# Side-chain swaps in an antibody Fv against a DUF2787 domain-containing protein

An arginine on a loop of the target, a DUF2787 domain-containing protein, stood out in the starting complex: it lay against the antibody's CDR-H1 and close to a like-charged lysine of CDR-H2.

Target sequence: MNINAVIQPAGFLLPVSLHLFELLMTEAGDIPAHKRHIPAVTLNFRDPDYSVERGGYHPVEIRLVHQEDEWCLDYATDFGYVGTVYPELEKIIDISWSQGYVWHCRTGDMSQRDARELYKLWERNFLSYHACGVYTTHVLWES

Starting Fv: VH: QVQLVQSGAEVKKPGASVKVSCKAFGYGFTIPLLHWVRQAPGQGLEWVGWINTKTGITNYAQKFQGRVTMTRDTSISTAYMELSRLRSDDTAVYYCARDTGDAREGDIWGQGTMVTVSS VL: DIQMTQSPSSVSASVGDRVTIACRASESIFFGVNWYQQRPGKAPQLLIYAADILQSGVPSRFSGSGSGTDFTLTINSLQPEDFATYYCQQGASLPLTFGGGTKLEIK

In silico complex, binder last:
Amino acid sequence: MNINAVIQPAGFLLPVSLHLFELLMTEAGDIPAHKRHIPAVTLNFRDPDYSVERGGYHPVEIRLVHQEDEWCLDYATDFGYVGTVYPELEKIIDISWSQGYVWHCRTGDMSQRDARELYKLWERNFLSYHACGVYTTHVLWES
Amino acid sequence: QVQLVQSGAEVKKPGASVKVSCKAFGYGFTIPLLHWVRQAPGQGLEWVGWINTKTGITNYAQKFQGRVTMTRDTSISTAYMELSRLRSDDTAVYYCARDTGDAREGDIWGQGTMVTVSS
Amino acid sequence: DIQMTQSPSSVSASVGDRVTIACRASESIFFGVNWYQQRPGKAPQLLIYAADILQSGVPSRFSGSGSGTDFTLTINSLQPEDFATYYCQQGASLPLTFGGGTKLEIK
Repeated sequence: MNINAVIQPAGFLLPVSLHLFELLMTEAGDIPAHKRHIPAVTLNFRDPDYSVERGGYHPVEIRLVHQEDEWCLDYATDFGYVGTVYPELEKIIDISWSQGYVWHCRTGDMSQRDARELYKLWERNFLSYHACGVYTTHVLWES
Repeated sequence: QVQLVQSGAEVKKPGASVKVSCKAFGYGFTIPLLHWVRQAPGQGLEWVGWINTKTGITNYAQKFQGRVTMTRDTSISTAYMELSRLRSDDTAVYYCARDTGDAREGDIWGQGTMVTVSS
Repeated sequence: DIQMTQSPSSVSASVGDRVTIACRASESIFFGVNWYQQRPGKAPQLLIYAADILQSGVPSRFSGSGSGTDFTLTINSLQPEDFATYYCQQGASLPLTFGGGTKLEIK
């Protein structure tokens, strides 16, 4: 199984690790062999008790799309509570392979170089939290 | 008020083990990650590892792998760090510290537990 | 491991002075730095997280700045209670690592 790591249309490559690929495929499970036209899968990694009062671990959503016998990364988004008067769950980091950007709420859209450095740190941190068991994973296969 | 309270000072001989406790008040381990950090006399701070107090899953710094065991008892909101095969250079104050998960580790620290290893 | 190099190792200053403490990470940690104050015989206390966000209850004379690899803690108009040791710490990657500390002493 191949996962596309190229940011489109920008054309630059993010350093997606083999560990992340393996994690995503393990969590997603096997596609039923006889089903056709399963276009996407979305994985949600959540601390079920994350709240403004308690704190906790940022939800992460990762979507894969099926194209031409391959699974391609669509986006990976990290969320957090933002605001002091009316806190809402907002995007903190947004990585869109399909729409061609890497964005951080504190910097906006990032250069190719900064995007690669941010991605390395984000992935490393996500994998560490996953390994430490802070998430409950929910998988949604689109029909 | 949120508070972490640690067990009292320990004096040990080389080769022994020590078990330090860290009891949570005011939040009941609802934020699951807890760090252990040590500080040798007159020295800086060194990360020992962390424990997920809900699941019991741990991650130890390479230096302590094989000598440290972190556990917890959720019924009394208490975490433990046990360090075995003590050496004189393990003499330090050992702290527990809360991780809130919002890039804000160390928002609440225990008062520290002095462990002295001497012959 | 990400190494944190903190400077100076000590500084002498008077009440009312402005002090600046620097911290450098061995690789980019973006905003992933915390600053702690440790008074003699006490546990560290969080002053600043995410490079420049002041922890609740910390006086506004403390400020942080920087991103990437170079970070600064600034204390404006030093008070008697500010004479302590200060540590930077990166939380971007395990293991957590700390700077060597800066001891702020009365001149």

All structures and effects described here were computed, not measured. Antibody residues carry H: (heavy) or L: (light) and are numbered sequentially along each chain; target residues have no prefix.

Initially, the heavy chain covered that arginine, R54, along with Y57, Y129 and C132. The light chain met R106 and the helical surface from D114 to R124.

## 1. H:G101→W, L:S28→Y, L:F30→L

With these swaps, the Fv was predicted to bind far more loosely than the starting design. L:F30 had rested against M110, D114, E117, L118 and L121, whereas H:G101 and L:S28 only grazed the target. The mutant could not be placed reliably. A smaller residue on that partly hydrophobic patch, or added bulk at the other positions, may have been responsible.

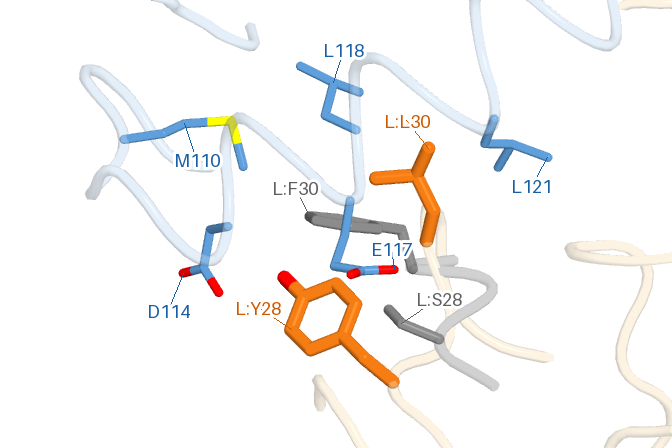
L:F30→L and L:S28→Y near M110, E117, L118 and L121, with old side chains gray, new ones orange and target residues blue. Each close-up shows one of several predicted models, with close polar atoms joined by dashes; the description keeps to bonds found in a majority of the models.

## 2. H:T30→S, L:S28→R, L:I29→L, L:F30→M

The prediction for this set was greatly reduced binding relative to the start. The H:T30 backbone had hydrogen-bonded to R54, and L:S28 and L:I29 had brushed L121. No dependable complex emerged. Flexible methionine may have replaced the flat L:F30 ring poorly, but its effect was not isolated.

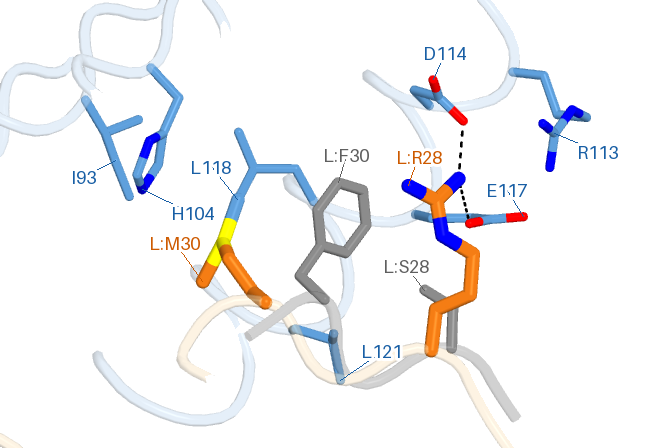
L:F30→M and L:S28→R with target D114, E117, L118 and L121.

## 3. H:D102→N, L:F30→R, L:D52→F, L:A92→Y

The computed verdict on these swaps was much weaker binding than at the start. H:D102 had hydrogen-bonded to Y50 and H58, L:D52 had formed a salt bridge with R106, and L:A92 had skimmed L121 and N125. The new contacts were uncertain, although losing the salt bridge and bringing a charge to the leucine patch were plausible costs.

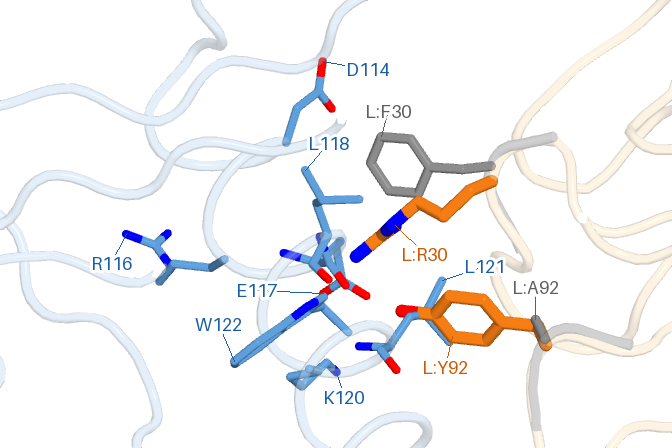
L:F30→R and L:A92→Y, laid onto the earlier pose, with target E117, L118 and L121.

## 4. H:I31→N

The Fv bearing H:I31→N was predicted to bind about as well as the starting design, which remained the current lead. Isoleucine had packed against R54, which asparagine scarcely reached. The H:T30 backbone bond to R54 disappeared, but so did the close approach of H:K54 to that arginine. Relief of charge repulsion may have offset the lost contacts.

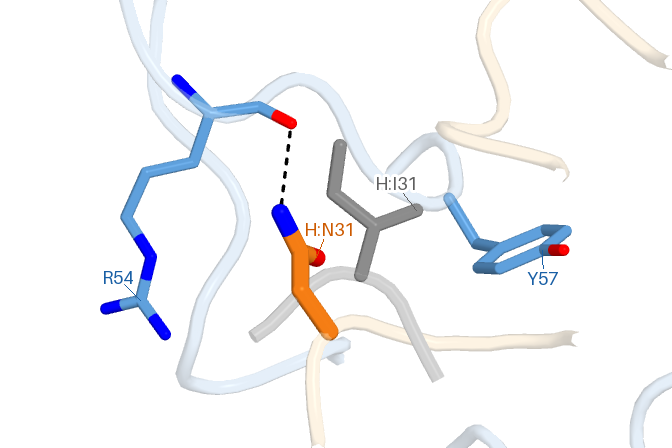
H:I31→N beside target R54 and Y57.

## 5. H:R104→H

The modelled change in binding for H:R104→H was a large decrease. This CDR-H3 arginine had made no persistent contact with the target, and the mutant's placement was unreliable, so the contacts did not explain the result.

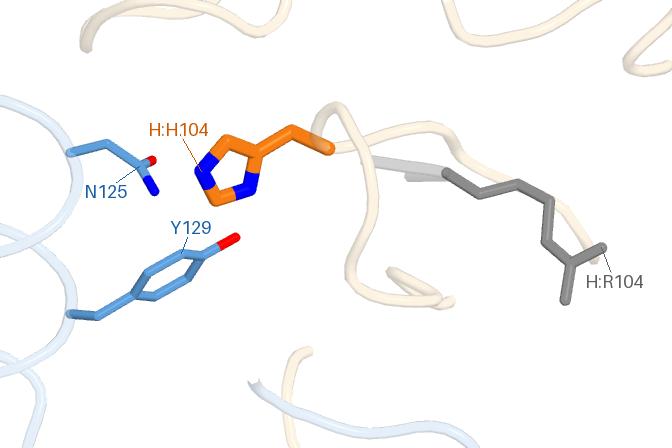
H:R104→H, laid onto the earlier pose, with target N125 and Y129.

## 6. L:F31→E

With L:F31→E, the Fv was expected to bind far more loosely than the current lead. The CDR-L1 phenylalanine had lain against target H104, R106 and T107; glutamate gave no trustworthy arrangement. Despite the positive charge of R106, this surface appeared to need broad ring packing that a carboxylate could not supply.

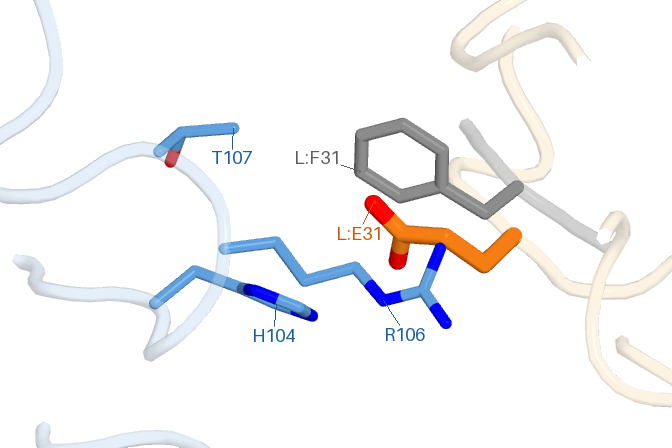
L:F31→E with target H104, R106 and T107.

## 7. H:I31→N, H:D99→M, H:R104→H

The prediction for this combination was enhanced binding, and it became the current lead. Unlike the arginine, H:H104 packed against V52 and E53 and hydrogen-bonded to them backbone to backbone. H:E105 engaged E53 similarly, and H:A103 settled against R54. Meanwhile, H:N31 only grazed R54, H:M99 lacked the aspartate's backbone bond to Y57, and the bonds from H:T30 to R54 and H:T100 to G56 were lost.

Alone, H:I31→N had been neutral and H:R104→H strongly unfavorable. The swaps therefore seemed to depend on one another, perhaps because replacing H:D99 let CDR-H3 realign along the target loop, although H:D99→M was never tested alone.

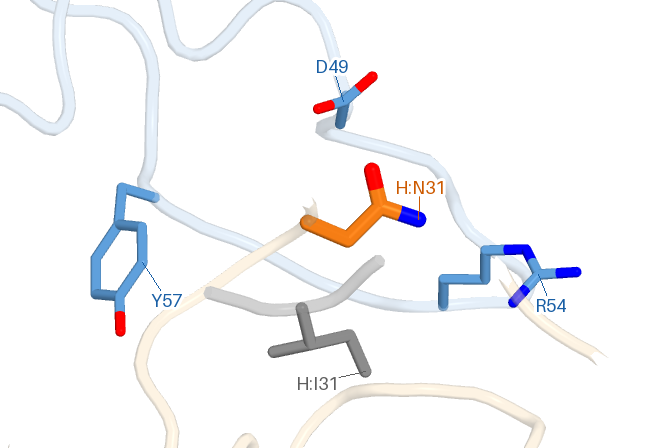
H:I31→N with target D49, R54 and Y57.

## 8. H:K54→R, H:R98→W, L:F31→Y

The computed verdict on this set was essentially unchanged binding, and it was not retained. H:R54 kept the lysine's salt bridge to D49, added one to D47 and packed against P48, while H:W98 lost a glancing contact with target R54. L:Y31 covered the same residues as phenylalanine, consistent with a preference for an aromatic ring. The extra salt bridge brought no net gain in this combination.

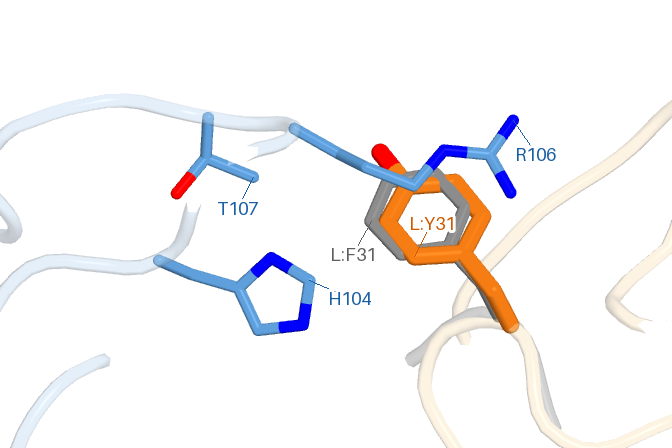
L:F31→Y with target H104, R106 and T107.

## 9. H:T55→K, H:T100→S, H:A103→G, L:D52→N

The Fv bearing these swaps was predicted to bind better than the current lead and replaced it. Both threonines had made only marginal contact. H:K55 now lay against G133 and hydrogen-bonded to its backbone, and H:S100 bonded to the backbone of R54. H:G103 exchanged alanine's packing against R54 for light contact from V52 to G55, and L:N52 held R106 through a hydrogen bond instead of a salt bridge. Smaller CDR-H3 residues may have eased the fit between the loops, but individual contributions were unresolved.

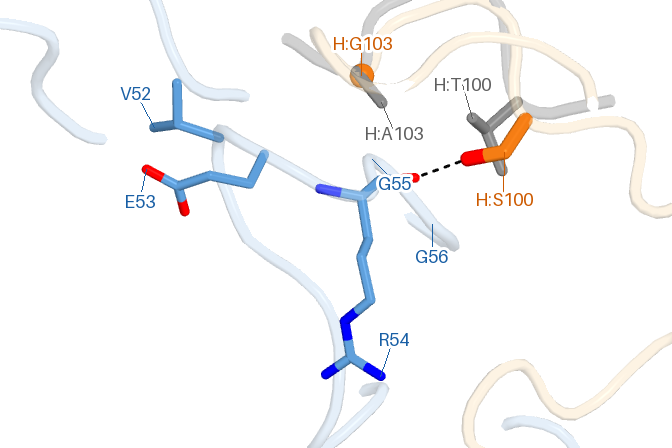
H:A103→G and H:T100→S along target V52 to G56.

## 10. H:K55→S

The modelled change in binding for H:K55→S was a decrease. Serine lost the lysine's hold on G133. Packing of H:W50 against Y129 and H:I57 against C132 also lapsed, as did the H:S100 bond to R54. The long lysine probably provided reach that helped steady the wider heavy-chain interface.

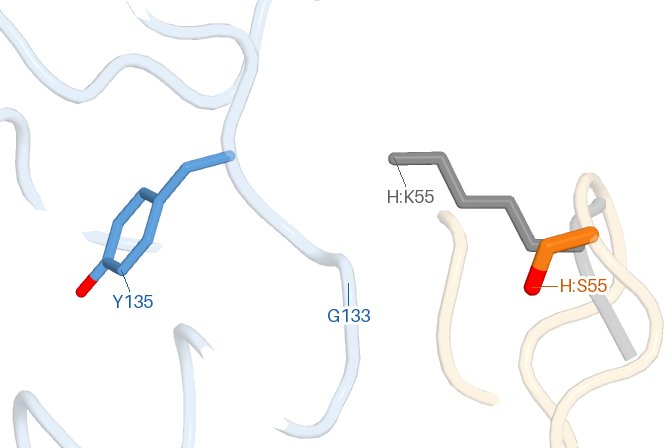
H:K55→S with target G133 and Y135.

## 11. H:S100→V, H:G103→A, L:A92→V, L:L94→A

With these swaps, the Fv was predicted to bind more loosely than the current lead. H:V100, lacking a hydroxyl, lost the bond to R54, and L:A94 no longer reached S128. H:A103 packed against G55, and L:V92 stayed on L121. The backbone bonds of H:H104 and H:E105 to the V52–E53 segment broke, and new bonds from H:R98 to R54 and H:H104 to Y81 apparently did not compensate.

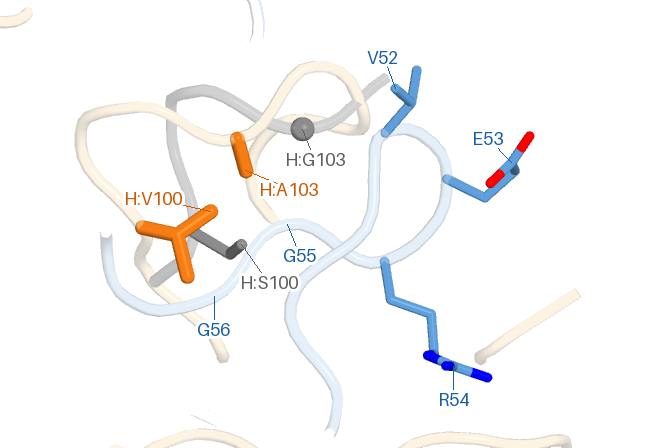
H:G103→A and H:S100→V along target V52 to G56.

## 12. H:D102→P

The prediction for H:D102→P was reduced binding. Aspartate had hydrogen-bonded to H58 and the G56 backbone, whereas proline merely brushed Y129. H:H104 also moved onto Y129, giving up its backbone bonds to V52 and E53. Proline lacks both a carboxylate and an amide hydrogen, and its rigidity may have redirected the loop.

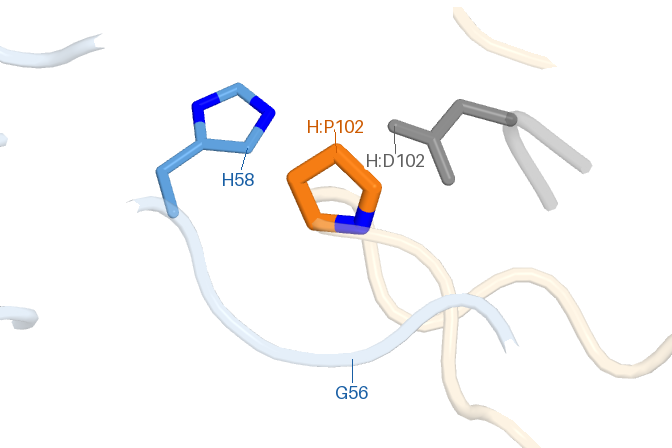
H:D102→P with target G56 and H58, the old binder laid onto the new pose.

## 13. H:G103→Y, L:F30→Y, L:N52→W

The computed verdict on these aromatic swaps was sharply reduced binding. The Fv shifted, with H:Y103 lying near N125 and Y129, away from the loop that glycine had skirted. The bonds from H:S100 to R54 and H:H104 to V52 disappeared. L:Y30 kept M110 and L118 but traded E117 for L121, and L:W52 packed against R106 without the asparagine's hydrogen bond. Crowding was a plausible cause, though no single swap could be blamed.

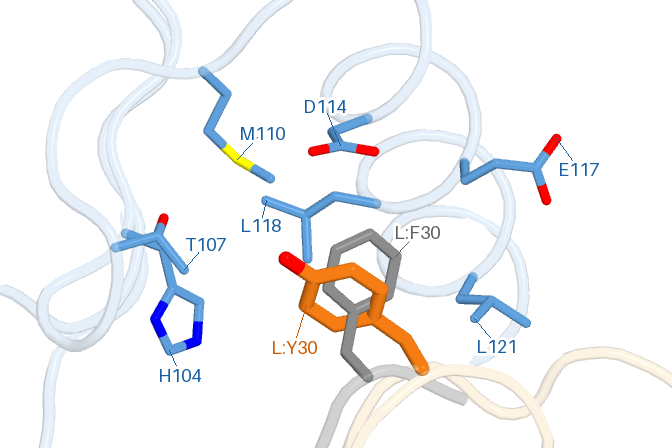
L:F30→Y with target M110, E117, L118 and L121.

## 14. H:K55→M, H:S100→N, H:H104→M, L:I29→F

The Fv bearing this set was expected to bind far worse than the current lead. The replaced heavy-chain residues had hydrogen-bonded to the target backbone at G133, R54, V52 and E53, while L:I29 had hardly met L121. No reliable complex was obtained, possibly because several anchors were disturbed at once.

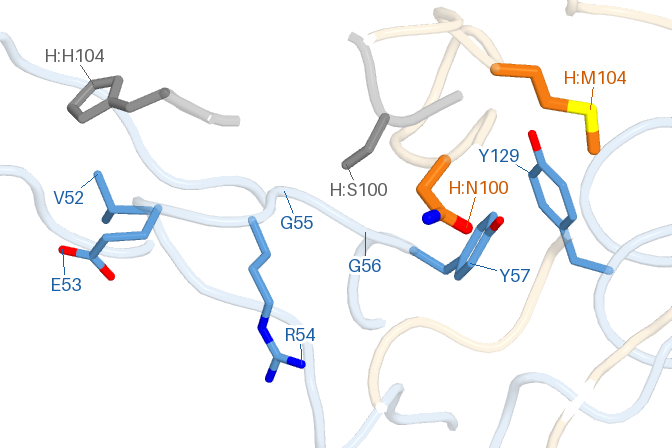
H:H104→M and H:S100→N, laid onto the earlier pose, with target V52 to Y57 and Y129.

## 15. H:W50→V

The modelled change in binding for H:W50→V was an increase, and the swap was kept. Tryptophan had packed against Y129 and C132, whereas valine only grazed C132. This loss of contact did not explain the gain; removing the bulky ring may have let neighboring residues seat more comfortably.

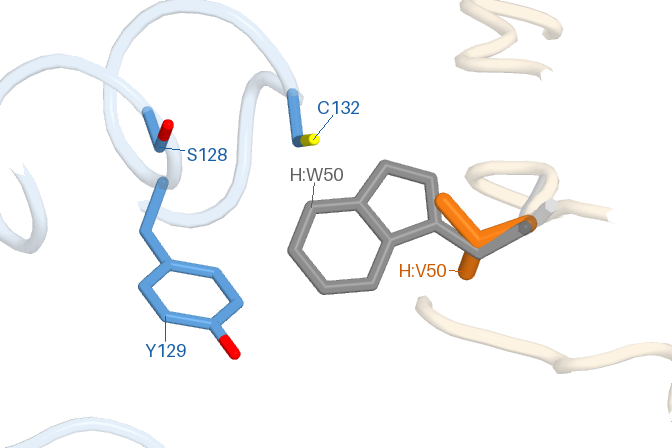
H:W50→V with target S128, Y129 and C132.

## Final design and target preferences

The best design combined the swaps of mutants 7, 9 and 15. It was predicted to bind far better than the start, with a confidently modelled interface.

Final Fv: VH: QVQLVQSGAEVKKPGASVKVSCKAFGYGFTNPLLHWVRQAPGQGLEWVGVINTKKGITNYAQKFQGRVTMTRDTSISTAYMELSRLRSDDTAVYYCARMSGDGHEGDIWGQGTMVTVSS VL: DIQMTQSPSSVSASVGDRVTIACRASESIFFGVNWYQQRPGKAPQLLIYAANILQSGVPSRFSGSGSGTDFTLTINSLQPEDFATYYCQQGASLPLTFGGGTKLEIK

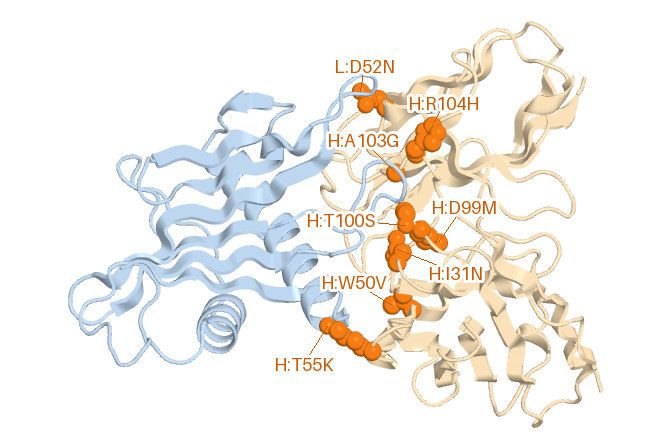
The whole final complex, with the target pale blue, the binder pale orange and side chains that differ from the start as orange spheres.

The predictions favored a CDR-H3 running along the target's V52–H58 loop, with H:H104 and H:E105 pairing backbone to backbone, a small hydroxyl residue at H:100, aspartate at H:102 and little bulk at H:103. Elsewhere on the heavy chain, they favored hydrophobic H:L33 and H:I57 around C132, valine over tryptophan at H:50, a long lysine at H:55 reaching G133, and a positive charge at H:54 facing D49. On the light chain, the favored designs had phenylalanine at L:30 against M110 and L118, an aromatic ring at L:31, a polar partner for R106 at L:52, and L:E27 paired with R124.

The predictions argued against glutamate at L:31, serine at H:55, proline at H:102 and combinations that pulled CDR-H3 off the target backbone. Every mutant that replaced L:F30 also fared far worse, although each carried other swaps.